Substitutions in a minibinder against a DUF2290 protein

The target was a DUF2290 domain-containing protein from Alphaproteobacteria.

Target sequence: MVSNGGISIKEYADLLETGACSAVFIDGSILNVEATFQDGNLESHRYFFIPSPFDENTMLSRPSHITLADWVKDSVELEGVEIFRSVGTFRSDCVRLSASNLEDPHPVSHMTFGSSDCRVPVKGPLSIAYFFHFVFDNFYRHYRRFWLNYSSHLSSGETEVTITGPERLQHHVHWDEP

Starting binder sequence: EETFEFFGYKFELREDDDSEEVYAYDKDKDEWKLAFRLNNGFGEDLDEENMEELRKLLLIFFIVLYQ

Predicted complex (target, then binder):
């Protein structure tokens, strides 16, 4: 279970072991991409990204015969939890049915930082490519120039605006297509 | 095992019941390293075109981080 404000190292290790996510990267970062389409249009999505609690070199030096989950458990036991970076989760969701639910109204498109109750309205749905742009811009800024060199042909933005007038009067997130 | 090239880098796809693992060839060390793992059961609502885009984005992600 993911705790408020982030996940514990034990929860991170559990995600690695169970595979309850779309992808695990070599640096130990975790990514999940779920999206549905209706008539070719992005209908809903649920994305999350969990940055690695380890620095890049630590994960690259992992012996090949040890799973990431076991490596994390061993590292916690040997060196303690204090050597790990704070692991903050980030989610980007577009959920249309929930927007009509009067008991728990929320923006159709929103980003969540830590707690599930901490929803920030955003302009609209994110394409998969724009989600990767967001990840690189905010979690891998030193590599952004290289990312743009390789990804310029894959940038296909979503133009739909789901944010409402009242939501725009709150703190919210907006972006323009690159 | 199926090898391929993408932007001049060599990759190898290893598939089993639970996941797809993509390894990248590190020519300096003459070894294959895990680049990323795609877990089955997640993203299954994506059609083939969107799934291919996700795979390409993951490949680029690796290339950018570990050139």
């Amino acid at each position: 279970m993911v705790s408020n404000g982030g996940i514990s190292i034990k929860e991170y290790a559990d995600l690695l072991e169970t595979g309850a996510c779309s992808a695990v990267f070599i640096d130990g970062s975790i990514l999940n991409v779920e999206a549905t389409f209706q008539d070719g249009n992005l209908e809903s999505h649920r994305y999350f990204f969990i940055p690695s609690p380890f620095d890049e070199n630590t994960m690259l030096s992992r012996p090949s015969h040890i799973t990431l989950a076991d490596w994390v458990k061993d590292s916690v036991e040997l060196e303690g939890v204090e050597i790990f970076r704070s692991v903050g989760t980030f989610r980007s969701d577009c959920v249309r049915l929930s927007a009509s639910n009067l008991e728990d109204p929320h923006p159709v498109s929103h980003m969540t930082f830590g707690s599930s109750d901490c929803r920030v309205p955003v302009k609209g749905p994110l394409s998969i490519a724009y989600f990767f742009h967001f990840v690189f811009d905010n979690f891998y800024r030193h590599y952004r120039r290289f990312w743009l060199n390789y990804s310029s042909h894959l940038s296909s933005g979503e133009t739909e605006v789901t944010i409402t007038g009242p939501e725009r009067l709150q703190h919210h997130v907006h972006w323009d297509e690159p | 095992e199926e090898t391929f090239e993408f932007f001049g880098y060599k990759f190898e796809l290893r598939e089993d019941d639970d996941s797809e693992e993509v390894y990248a060839y590190d020519k300096d060390k003459d070894e294959w390293k895990l680049a990323f793992r795609l877990n089955n059961g997640f993203g299954e609502d994506l059609d083939e075109e969107n799934m291919e885009e996700l795979r390409k984005l993951l490949l680029i992600f690796f290339i950018v981080l570990y050139q």

All structures and binding outcomes here were computed predictions, not measurements.

Trial 1 made Phe42→Trp, which probably left predicted binding about as tight as before. In the starting design, this binder loop residue lay against target Ala20, Cys21 and Ser22, whereas tryptophan kept only Ser22. The larger ring apparently offered no net benefit, and the starting design remained the current lead.

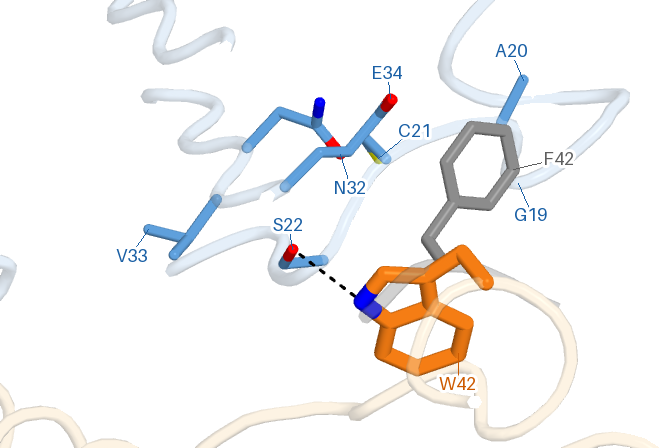
Phe42→Trp is shown with the old side chain in gray, the new one in orange, and target residues, including Ala20, Cys21 and Ser22, in blue. Dashes in these pictures mark polar contacts in a single prediction; some don't hold up in repeat predictions, and the text doesn't count them.

Trial 2 combined Phe7→Leu and Arg37→Pro, and the model suggested lower affinity. Loop position 7 still met target Tyr150, but strand position 37 lost its backbone hydrogen bond to target Val24. Nearby, binder Asn39 lost its backbone bond to target Ser22, and binder Phe36 left target Phe25. Proline lacks an amide hydrogen and may have disrupted the strand pairing, although neither substitution was tested alone. Both were dropped.

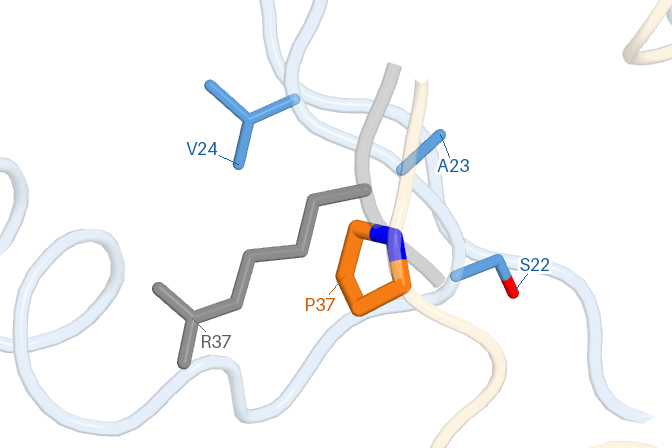
Arg37→Pro is shown beside target Ser22, Ala23 and Val24.

In trial 3, Phe36→Leu and Val64→Phe rendered the binder far less potent in predicted binding. Strand residue Phe36 had touched target Phe25, while helix residue Val64 had nestled among target Phe136, Tyr143, Phe146, Trp147 and Tyr150. The variant could not be placed reliably and was discarded. A ring may have overfilled the valine's aromatic pocket, but the two effects could not be separated.

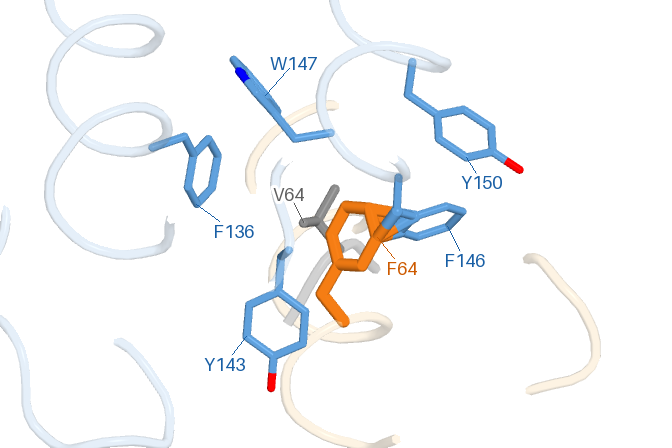
Val64→Phe is shown with target Phe136, Tyr143, Phe146, Trp147 and Tyr150.

With Asn39→His in place in trial 4, predicted binding was plausibly unchanged, and the current lead stayed. Like asparagine, histidine at this strand position touched target Gly19, hydrogen-bonded to the Cys21 backbone and paired backbone to backbone with Ser22. It also rested against Cys21. Keeping those bonds may explain why it was tolerated.

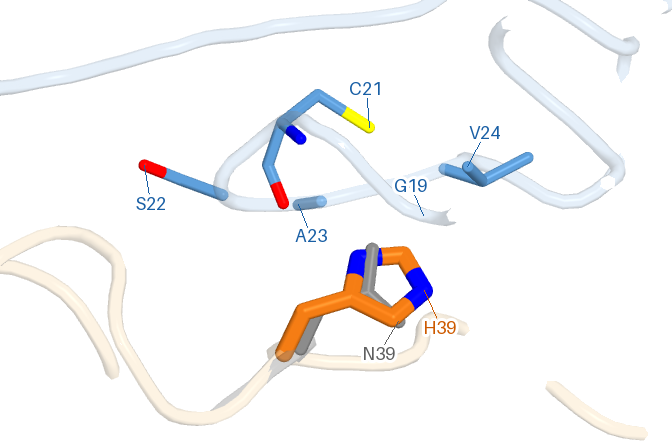
Asn39→His is shown near target Gly19, Cys21 and Ser22.

For the binder carrying Glu53→Gly in trial 5, predicted association was disfavored relative to the current lead. This helix glutamate had only grazed target Ala129 and Leu154, and the variant had no dependable placement, so contacts explained little. Glycine's flexibility may have destabilized the helix. Glutamate was retained.

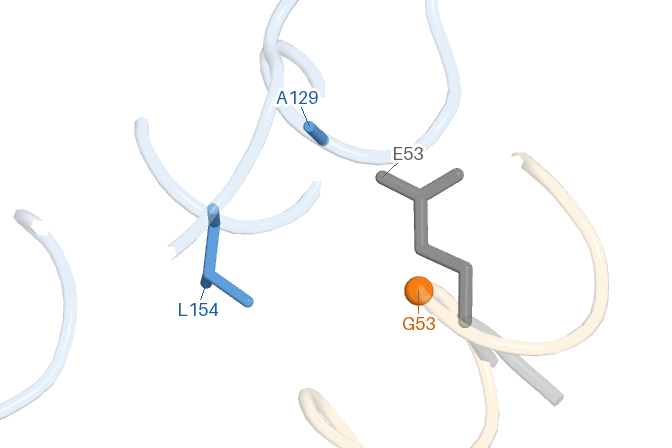
Glu53→Gly is shown with target Ala129 and Leu154.

Trial 6 paired Asp45→Arg with Phe61→Ile, which probably left modelled binding weaker. In the binder's loop, aspartate had touched target Thr36, while arginine found no lasting partner. In the helix, isoleucine kept target Phe25 and Phe132 but no longer reached Phe136 or Tyr140. Binder Asn39, Phe42 and Leu57 also lost contacts. Either substitution could have been responsible, and neither was kept.

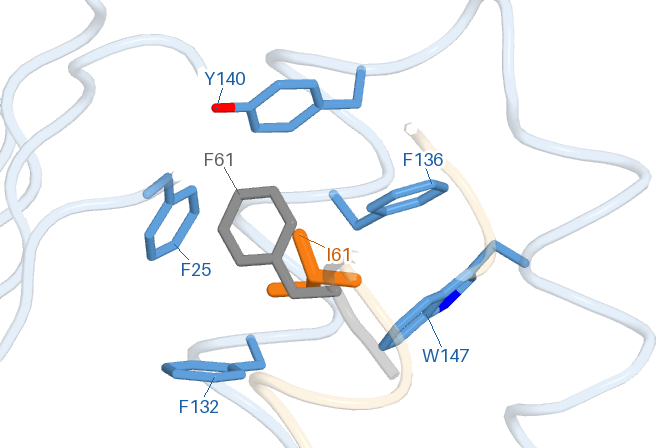
Phe61→Ile is shown among target Phe25, Phe132, Phe136 and Tyr140.

For trial 7, the model suggested that Leu65→Met left affinity about where it was. Near the helix end, methionine preserved leucine's contacts with target Tyr140 and Tyr143 and added Phe136, while binder Leu54 lost target Val33. Either hydrophobic side chain seemed to suit this aromatic patch, and leucine stayed.

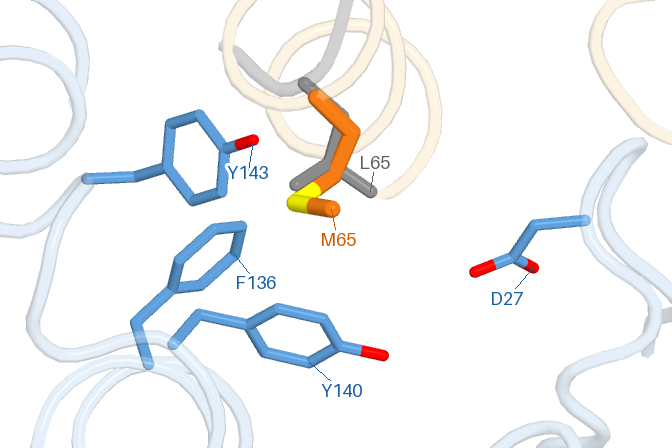
Leu65→Met is shown with target Asp27, Phe136, Tyr140 and Tyr143.

In trial 8, Phe62→Tyr rendered the binder more potent in predicted binding, and the variant became the current lead. This helix phenylalanine had leaned on target Ile26, which tyrosine only brushed. Elsewhere, binder Leu65 gained target Phe136, and binder Tyr66 gained packing and a hydrogen bond with target Asp27, while binder Phe42, Asp45 and Leu54 lost contacts. The benefit may have come from an adjustment around the helix end, since the tyrosine's own contacts did not explain it.

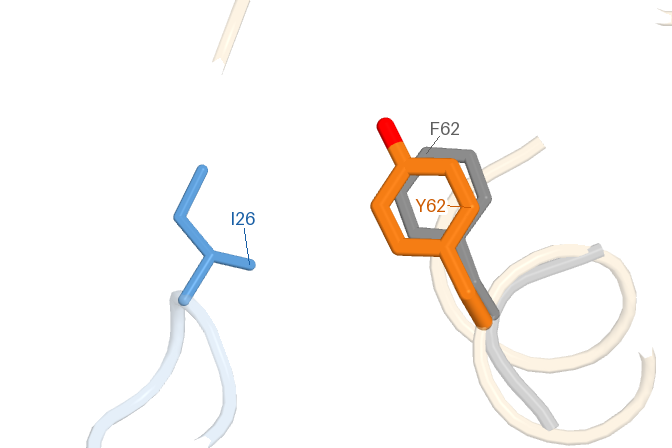
Phe62→Tyr is shown beside target Ile26.

With Ile60→Pro in trial 9, the binder was expected to bind far worse than the current lead. Isoleucine had lain against target Trp147, Tyr150 and Ser151, and no trustworthy arrangement emerged for the variant. Proline within a helix breaks backbone hydrogen bonding, so it likely distorted the binding face as well as removing a hydrophobic contact. It was rejected.

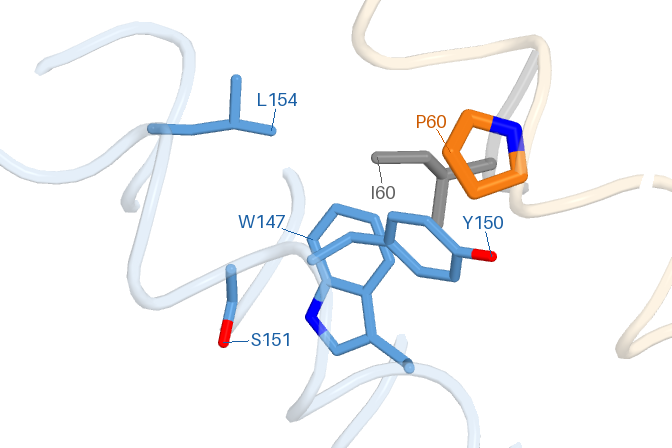
Ile60→Pro is shown with target Trp147, Tyr150, Ser151 and Leu154.

For the binder carrying Ala35→Val and Val64→His in trial 10, computed association was strongly disfavored. Strand position 35 kept its backbone bond to target Ile26, but histidine retained only Tyr143 and Phe146 of the target's aromatic pocket. The binder shifted, gaining contacts that included a hydrogen bond from its Glu31 to target Ser64, while losing others at target Phe25, Phe37 and Ile128. As in trial 3, a larger residue at 64 may have fitted poorly, though neither trial isolated it. The pair was dropped.

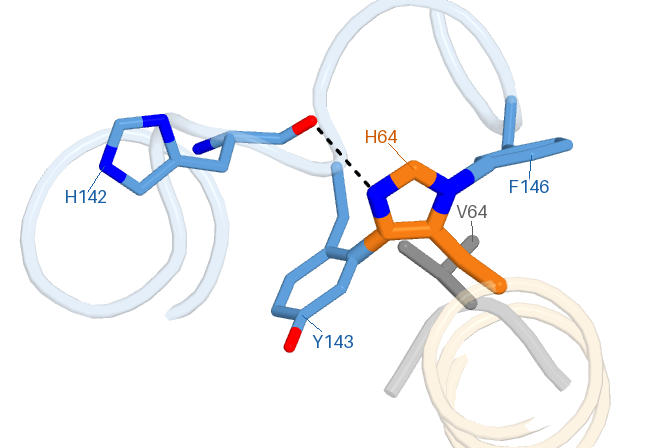
Val64→His is shown near target His142, Tyr143 and Phe146, with the old binder laid onto the new pose.

Trial 11 made Asn50→Thr, which probably loosened predicted binding. Both side chains met target Phe37, so the contacts did not account for the difference. Threonine branches close to the backbone and may have suited this helix position less well. Asparagine stayed.

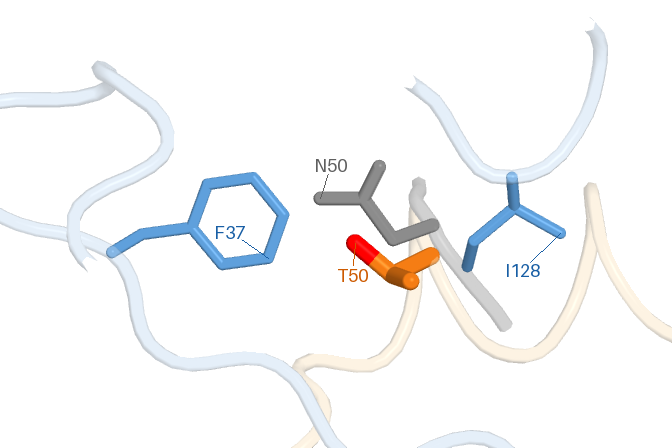
Asn50→Thr is shown with target Phe37 and Ile128.

In trial 12, the model suggested that Phe61→Ser raised affinity, and it joined Tyr62 in the current lead. Phenylalanine had reached from the helix to target Phe25, Phe49, Phe132, Phe136 and Tyr140, whereas serine touched only Phe25 and Phe136. Binder Tyr62 and Leu65 now settled against target Ile26, with Leu65 also meeting Phe25, although binder Phe36, Val64 and Tyr66 lost contacts. Removing bulk may have let the helix seat differently. Isoleucine in trial 6 was no clean comparison, being larger than serine and accompanied by another substitution.

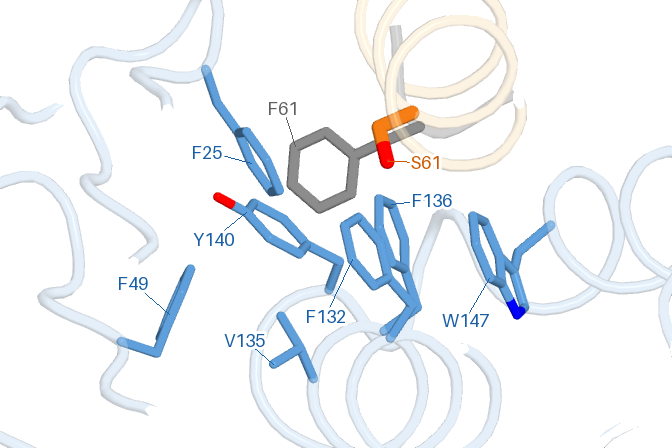
Phe61→Ser is shown among target Phe25, Phe49, Phe132, Phe136 and Tyr140.

In trial 13, Phe42→Leu and Leu57→Ile rendered the binder far less potent in modelled binding. Loop position 42 kept target Ala20 and Cys21. Helix position 57 kept target Ile128, Ala129, Phe132 and Leu154 but lost Trp147, and binder Leu65 left target Ile26. New contacts, including hydrogen bonds from binder Glu53 to target Ser155, did not compensate. Altered branching at 57 or the missing ring at 42 might have mattered, and both substitutions were discarded.

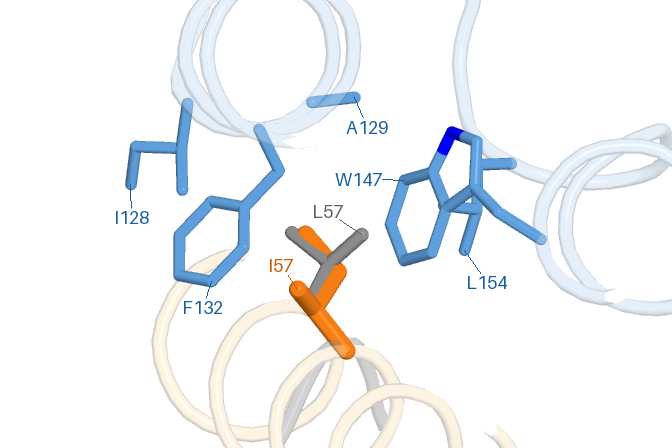
Leu57→Ile is shown with target Ile128, Ala129, Phe132, Trp147 and Leu154.

With Asn39→Tyr and Leu58→Ala in trial 14, predicted binding was far worse, and the current lead stood. Asn39 had hydrogen-bonded to the target backbone at Gly19, Cys21 and Ser22, while helix residue Leu58 had covered target Ala23, Phe25 and Phe132. The variant's position was too uncertain to assign contacts. Tyrosine may have crowded the strand, alanine may have left a hydrophobic cavity, or both.

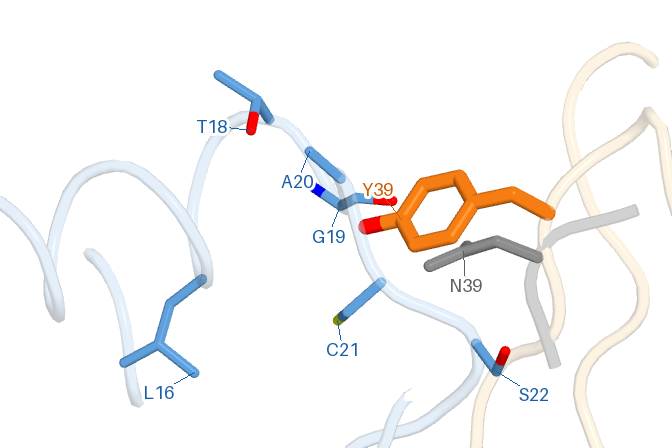
Asn39→Tyr is shown near target Gly19, Cys21 and Ser22, with the variant laid onto the earlier design's pose.

For the binder carrying Leu34→Trp and Arg37→Met in trial 15, predicted association was favored over the current lead, and both strand substitutions were kept. Leu34 had scarcely reached target Ile26. Tryptophan spread across target Val24, Phe25, Ile26, Ile66, Thr67 and Leu68, and its backbone bonded to that of Ser64. Arg37 by then only skimmed the target strand, whereas methionine lay against Val24 and restored the backbone bond there. Binder Glu21 and Lys33 gained target Thr67 and Ser64, respectively, while binder Asn39 lost its bond to target Cys21 and binder Leu65 left target Phe25. Broader hydrophobic coverage and firmer strand pairing plausibly helped, but neither substitution could be credited alone.

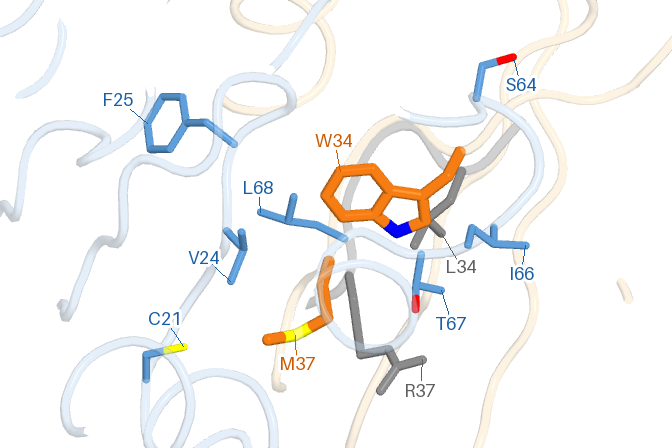
Leu34→Trp and Arg37→Met are shown with target Val24, Phe25, Ser64, Ile66, Thr67 and Leu68.

The best design overall carried Leu34→Trp, Arg37→Met, Phe61→Ser and Phe62→Tyr. It was predicted to bind far better than the starting design, with a confidently modelled interface.

Final binder sequence: EETFEFFGYKFELREDDDSEEVYAYDKDKDEWKWAFMLNNGFGEDLDEENMEELRKLLLISYIVLYQ

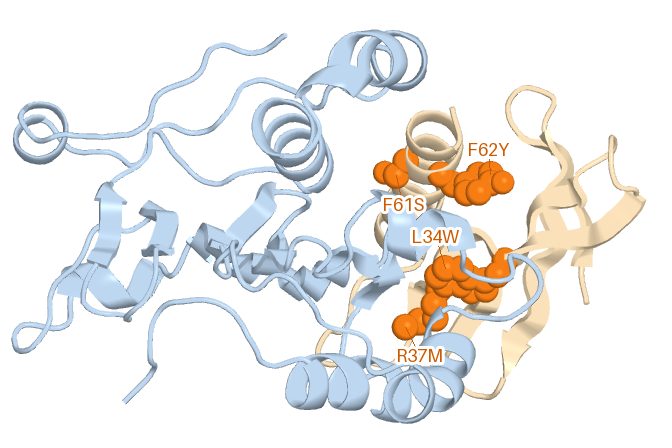
The whole final complex is shown with the target in pale blue, the binder in pale orange, and side chains that differ from the start as orange spheres.

The predictions favored a binder that paired a strand with the target and laid a mostly hydrophobic helix across its aromatic surface. Binder positions 35, 37 and 39 supplied backbone bonds to target Ile26, Val24 and Ser22. Tryptophan at 34 and methionine at 37 were favored together, position 39 accepted asparagine or histidine, and loop position 42 accepted phenylalanine or tryptophan.

On the binder's helix, the favored design kept aliphatic side chains at Leu54, Leu57, Leu58, Ile60, Val64 and Leu65, with methionine also tolerated at 65. Single substitutions favored asparagine over threonine at 50, small serine over phenylalanine at 61 and tyrosine over phenylalanine at 62, so more direct contact did not always mean better predicted binding. The predictions argued against proline at 60 and glycine at 53. Less certainly, because the evidence came from paired substitutions, they also argued against proline in the pairing strand, tyrosine at 39, altered branching at 57, alanine at 58 and bulky rings at 64.